The target is a putative PIN-family toxin component of a toxin-antitoxin system from Segatella: MVYAVIDTNIFVSALITHNSNASTVRVLESLFLHRIIPLYNDDIIKEYDEVLHRAKFKLSDDQICTVIELVKQNGIDSSRFPYAGEMPDEDDRVFYEVESVN

The starting binder is a nanobody (VHH): QLQLVESGGGLVQAGGSLRLSCTASGSVKSMGWFRQGPGKEREFVAYILIALDIIYYADSVKGRFTISRDNAKNTLYLQMNSLKSEDTAVYYCAASTTVRIRYRVWGKGTRVTVSS

The site is a helical surface of the target, where hydrophobic L28, F32, L33 and L70 lie among polar E29, T66, E69, Q73 and N74. Numbering is sequential along each chain and follows no antibody scheme. All structures and outcomes here come from computed predictions, and no affinity has been measured. Each variant is compared with its parent, the best design up to that point.

## L49I

Predicted affinity falls with L49I. The binder's L49 rests against target F32, T66 and L70, whereas the variant has no reliably modelled pose. Isoleucine is just as hydrophobic, so its branching near the backbone may be the difficulty.

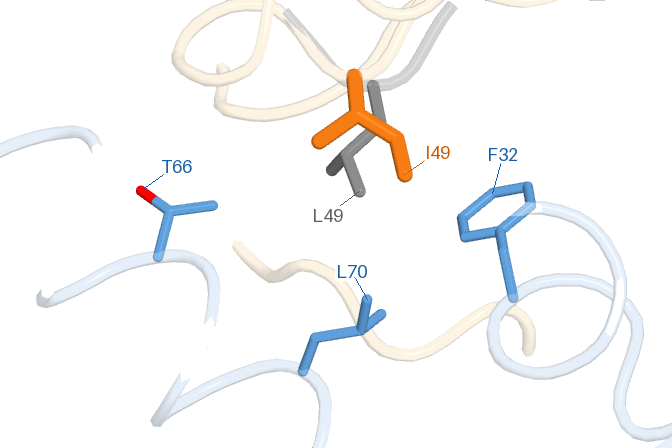
L49I, with the old side chain in gray, the new in orange, and target F32, T66 and L70 in blue. Only one of the repeated predictions is pictured each time, with dashes for its possible hydrogen bonds; the discussion ignores those that don't recur across predictions.

## I101L

I101L leaves predicted affinity about the same, and the parent stays. The side chain trades target L33 and H34 for F32, the pose shifts, and binder Y56 gains a hydrogen bond to the backbone of target E29. These gains and losses may cancel.

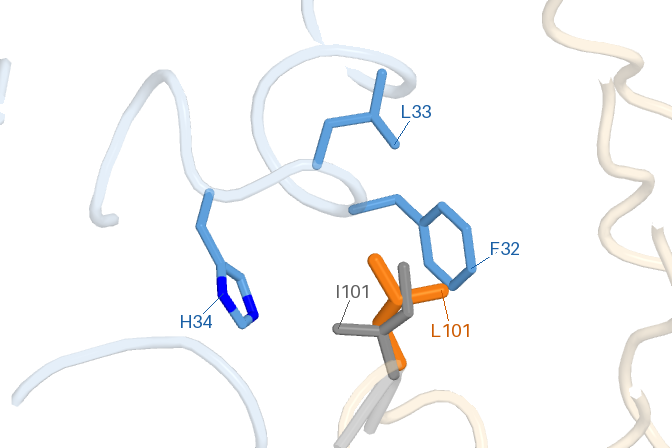
I101L beside target F32, L33 and H34.

## Y47L

The Y47L variant is expected to be a much stronger binder and becomes the parent. Both residues touch target F32, but the pose shifts. The smaller leucine may let the nanobody settle more comfortably against that aromatic ring.

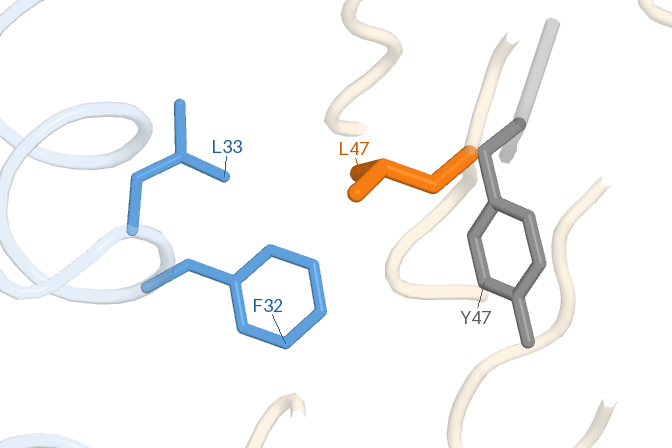
Y47L with target F32 and L33.

## L52T and I101Y

Together, L52T and I101Y make predicted affinity fall sharply. In the parent, L52 meets target L15, Q63, T66 and V67, while I101 meets target F32, L33 and V94. The variant cannot be placed with confidence. Lost hydrophobic surface at 52, added bulk at 101, or both could be responsible.

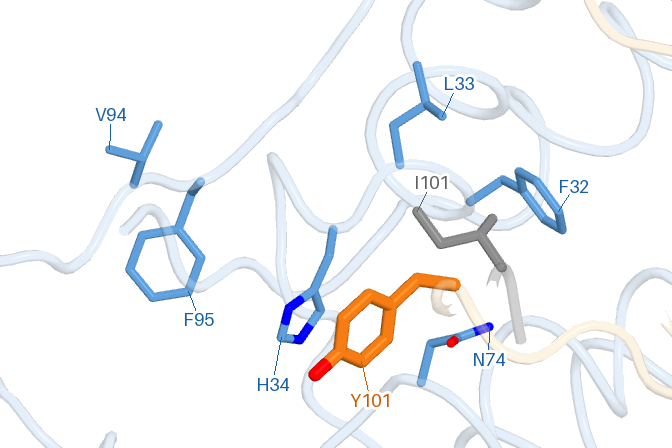
I101Y among target F32, L33, H34, N74, V94 and F95.

## I54F

Predicted affinity is far lower with I54F. The parent's isoleucine lies against target L28 and E29, and no dependable pose emerges with phenylalanine. A rigid ring may be too large for this spot.

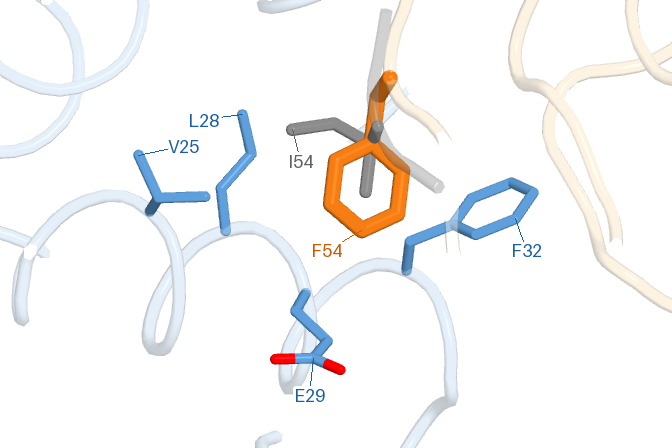
I54F near target V25, L28, E29 and F32.

## V99H

V99H is expected to give a much weaker binder. Valine contacts target E69, L70 and Q73, while the histidine variant's placement is uncertain. A polar ring probably suits L70 and the neighboring carbon stems less well than an aliphatic group does.

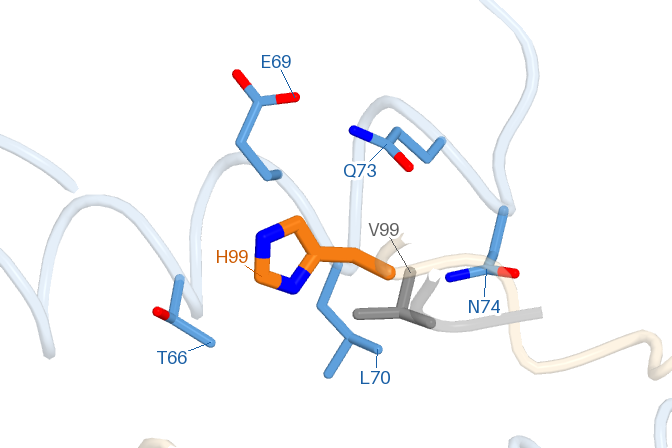
V99H with target T66, E69, L70, Q73 and N74.

## I55L

With I55L, predicted affinity is essentially unchanged, and the substitution is not kept. Either residue only grazes target E29, which may explain the tolerance. Binder L49 loses contact with target T66 and L70 at no apparent cost.

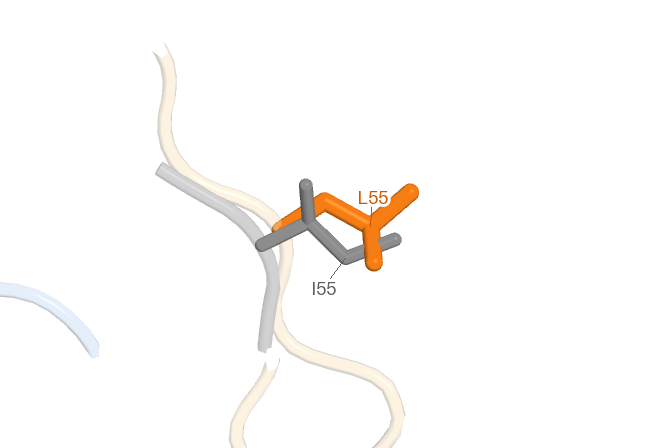
I55L, with no target residue close enough to draw.

## V99L and I101L

Predicted affinity rises when V99L and I101L are combined, making this the new parent. Binder L99 still touches target E69 and L70, now reaches T66, and forms backbone hydrogen bonds with Q73 and N74. Binder L101 keeps target F32 and L33 but loses V94. Elsewhere, binder I54 gains target V25, and binder L49 leaves target T66 and L70. The longer reach at 99 is a plausible cause, since I101L was neutral earlier, but that was in another parent and the credit stays with the pair.

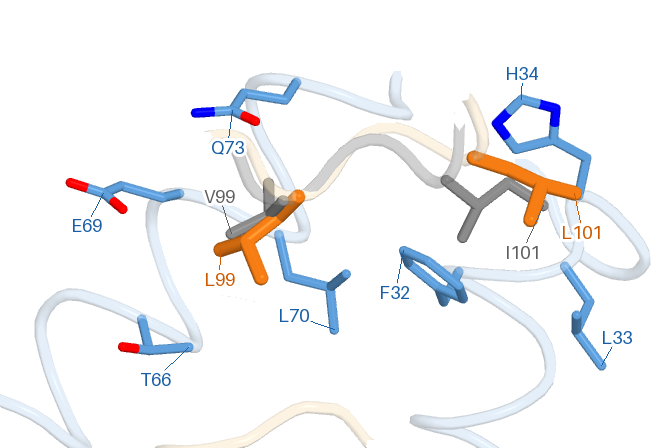
V99L and I101L with target F32, L33, H34, T66, E69, L70 and Q73.

## I54K

Predicted affinity falls steeply with I54K. Isoleucine covers target V25, L28 and E29, and the lysine variant finds no convincing pose. Although lysine could in principle pair with E29, placing a charge against V25 and L28 probably costs more.

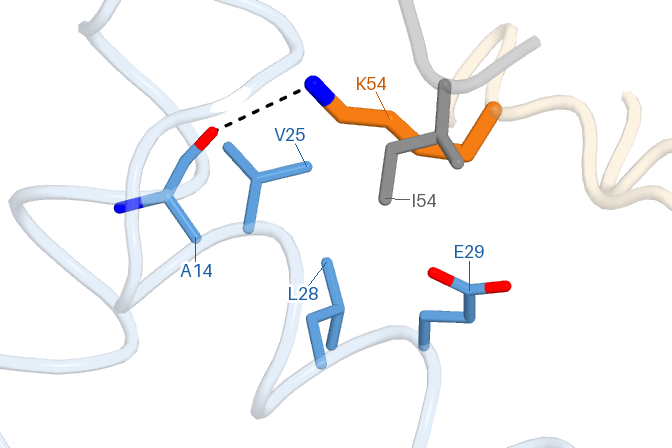
I54K near target A14, V25, L28 and E29.

## R100N

The R100N variant is expected to be a far weaker binder. Arginine lies along target Q73 and hydrogen-bonds to its backbone, whereas asparagine only brushes target H34 and Q73. Binder I54 also loses target V25. Asparagine can donate a hydrogen bond too, but seems too short to make this one.

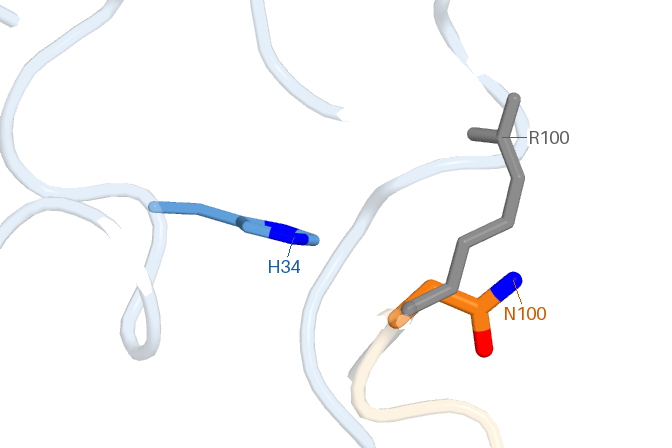
R100N near target H34, with the old binder laid onto the new pose.

## I54R

For I54R, predicted affinity is much lower. No trustworthy pose replaces the parent's packing against target V25, L28 and E29. Taken with phenylalanine and lysine, arginine suggests that this position needs a side chain that is both compact and nonpolar.

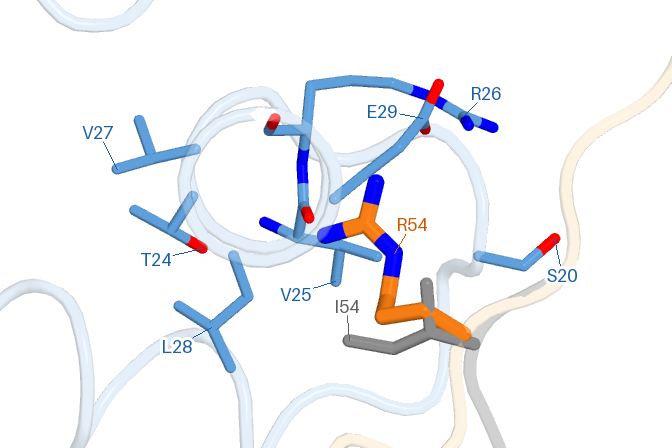
I54R laid onto the earlier design's pose, with target S20, T24, V25, R26, V27, L28 and E29.

## K29R and T98I

Pairing K29R with T98I is expected to give a weaker binder. Binder R29 keeps the salt bridge to target E69 and adds a hydrogen bond to T66, while binder position 98 hardly meets target Q73 before or after. The contacts do not explain the decline or show which substitution causes it.

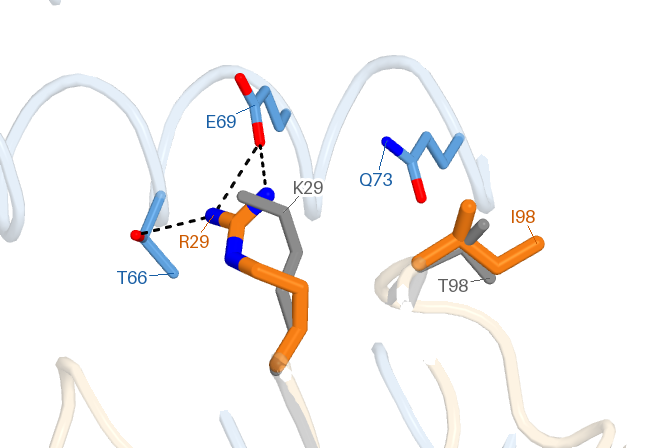
K29R and T98I with target T66, E69 and Q73.

## L49W

Predicted affinity falls a long way with L49W. In this parent, L49 touches only target F32, and the variant's pose is unresolved. The large indole may crowd the interface around that ring.

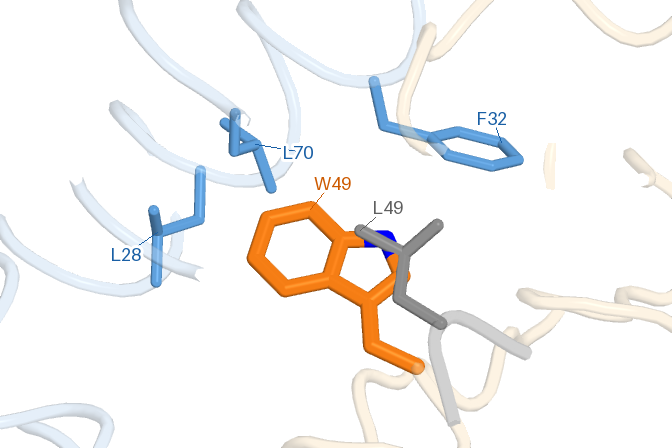
L49W beside target L28, F32 and L70.

## L99S and L101I

With L99S and L101I, predicted affinity is far lower. The parent's L99 packs against target T66, E69 and L70, and its L101 against F32 and L33, but the variant yields no reliable complex. Earlier parents accommodate I101, so the likelier cause is small, polar serine giving up the packing at 99, though it is not tested alone.

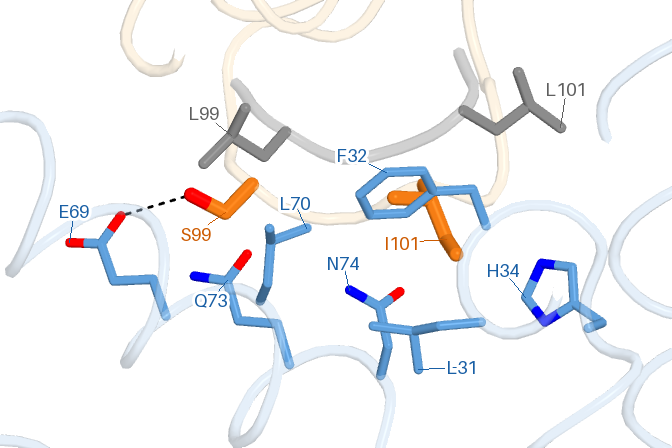
L99S and L101I with target L31, F32, H34, E69, L70, Q73 and N74.

## Y56M

Predicted affinity is higher with Y56M, which is carried forward. Tyrosine touches target E29 and L33 and hydrogen-bonds to R35. Methionine gives up that bond, keeps E29 and L33, and adds F32, while binder L52 loses target V67. A flexible nonpolar chain may follow this hydrophobic patch closely enough to outweigh the losses.

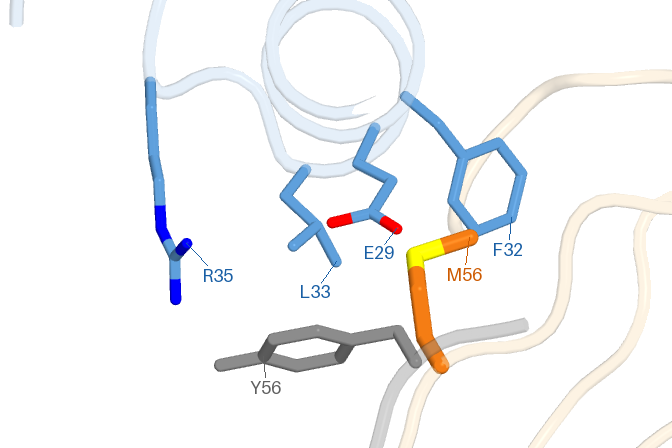
Y56M with target E29, F32, L33 and R35.

## L47Y

The reversion L47Y is expected to make a weaker binder. Either residue contacts target F32, and binder L52 even regains target V67, so the contacts alone give no reason. The result agrees with the earlier preference for leucine, perhaps a matter of shape.

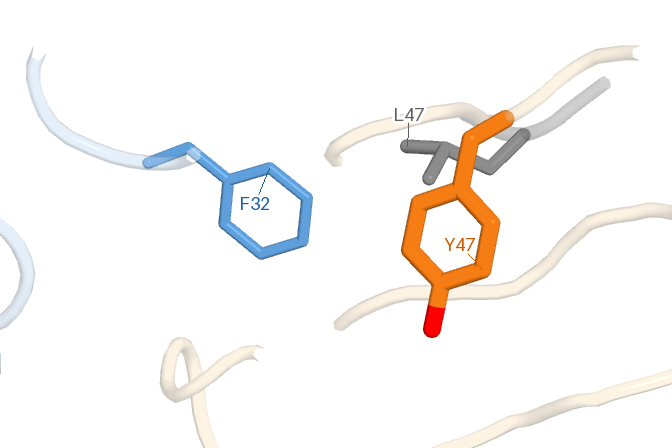
L47Y beside target F32.

## A51Y

Predicted affinity holds roughly steady with A51Y, and the parent is retained. Alanine and tyrosine both contact target D62 and T66, suggesting room for a ring but little to gain from one.

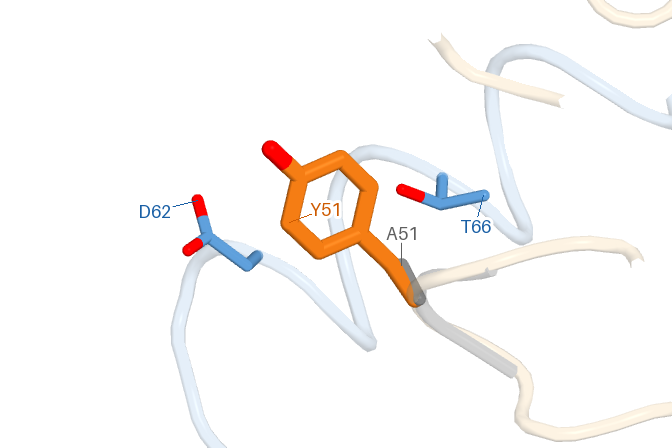
A51Y with target D62 and T66.

## L49W and L101V

Predicted affinity falls heavily when L49W is paired with L101V. Binder position 49 moves from target F32 to L70. Binder V101 keeps target F32, loses L33, and meets H34 and N74, with a backbone hydrogen bond to the latter. Binder F34 and F44 gain target F32, and binder L52 gains target L15. However, binder K29 loses its salt bridge to target E69, and binder I54 loses target V25 and E29. Tryptophan, already unfavorable alone, may force a rearrangement that the new contacts cannot repay.

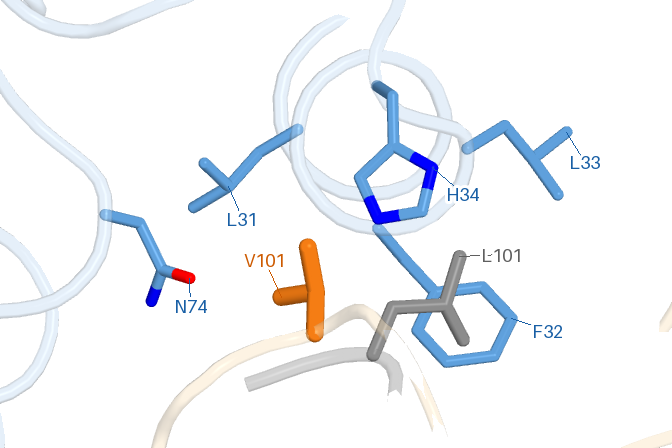
L101V with target L31, F32, L33, H34 and N74.

## Final design

The best design carries Y47L, Y56M, V99L and I101L. It has a confidently modelled interface and is expected to be a much stronger binder than the start.

Its sequence is: QLQLVESGGGLVQAGGSLRLSCTASGSVKSMGWFRQGPGKEREFVALILIALDIIMYADSVKGRFTISRDNAKNTLYLQMNSLKSEDTAVYYCAASTTLRLRYRVWGKGTRVTVSS

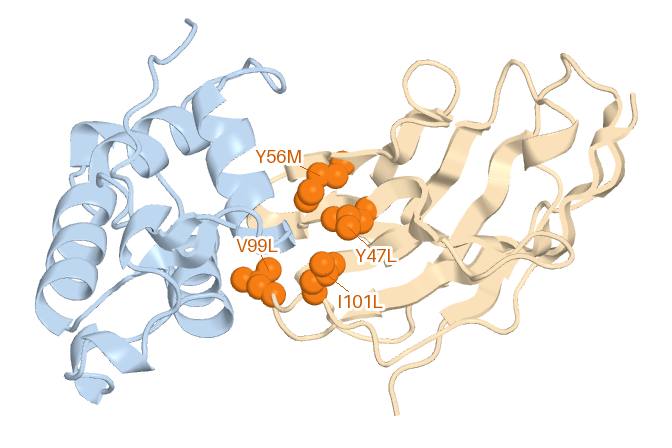
The whole final complex, with the target in pale blue, the binder in pale orange, and side chains that differ from the start as orange spheres.

## What this target wants

The predictions favor medium-sized, nonaromatic hydrophobic side chains across the site. Binder L47, L49, M56 and L101 gather around target F32, with the last two also covering L33. Binder I54 fits against target V25, L28 and E29. Binder L99 packs with target T66, E69 and L70 and makes backbone hydrogen bonds to Q73 and N74, while binder L52 also rests on T66.

Long, basic side chains supply polar anchors: binder K29 pairs with target E69, and binder R100 reaches the backbone of target Q73. Binder positions 51 and 55 tolerate the substitutions tried without predicted benefit.

On the binder, the predictions argue against tyrosine at 47, isoleucine or tryptophan at 49, a ring or positive charge at 54, and asparagine at 100. They also disfavor histidine, and probably serine, at 99. Fit appears to matter as much as hydrophobicity, and an added contact does not by itself mean higher predicted affinity.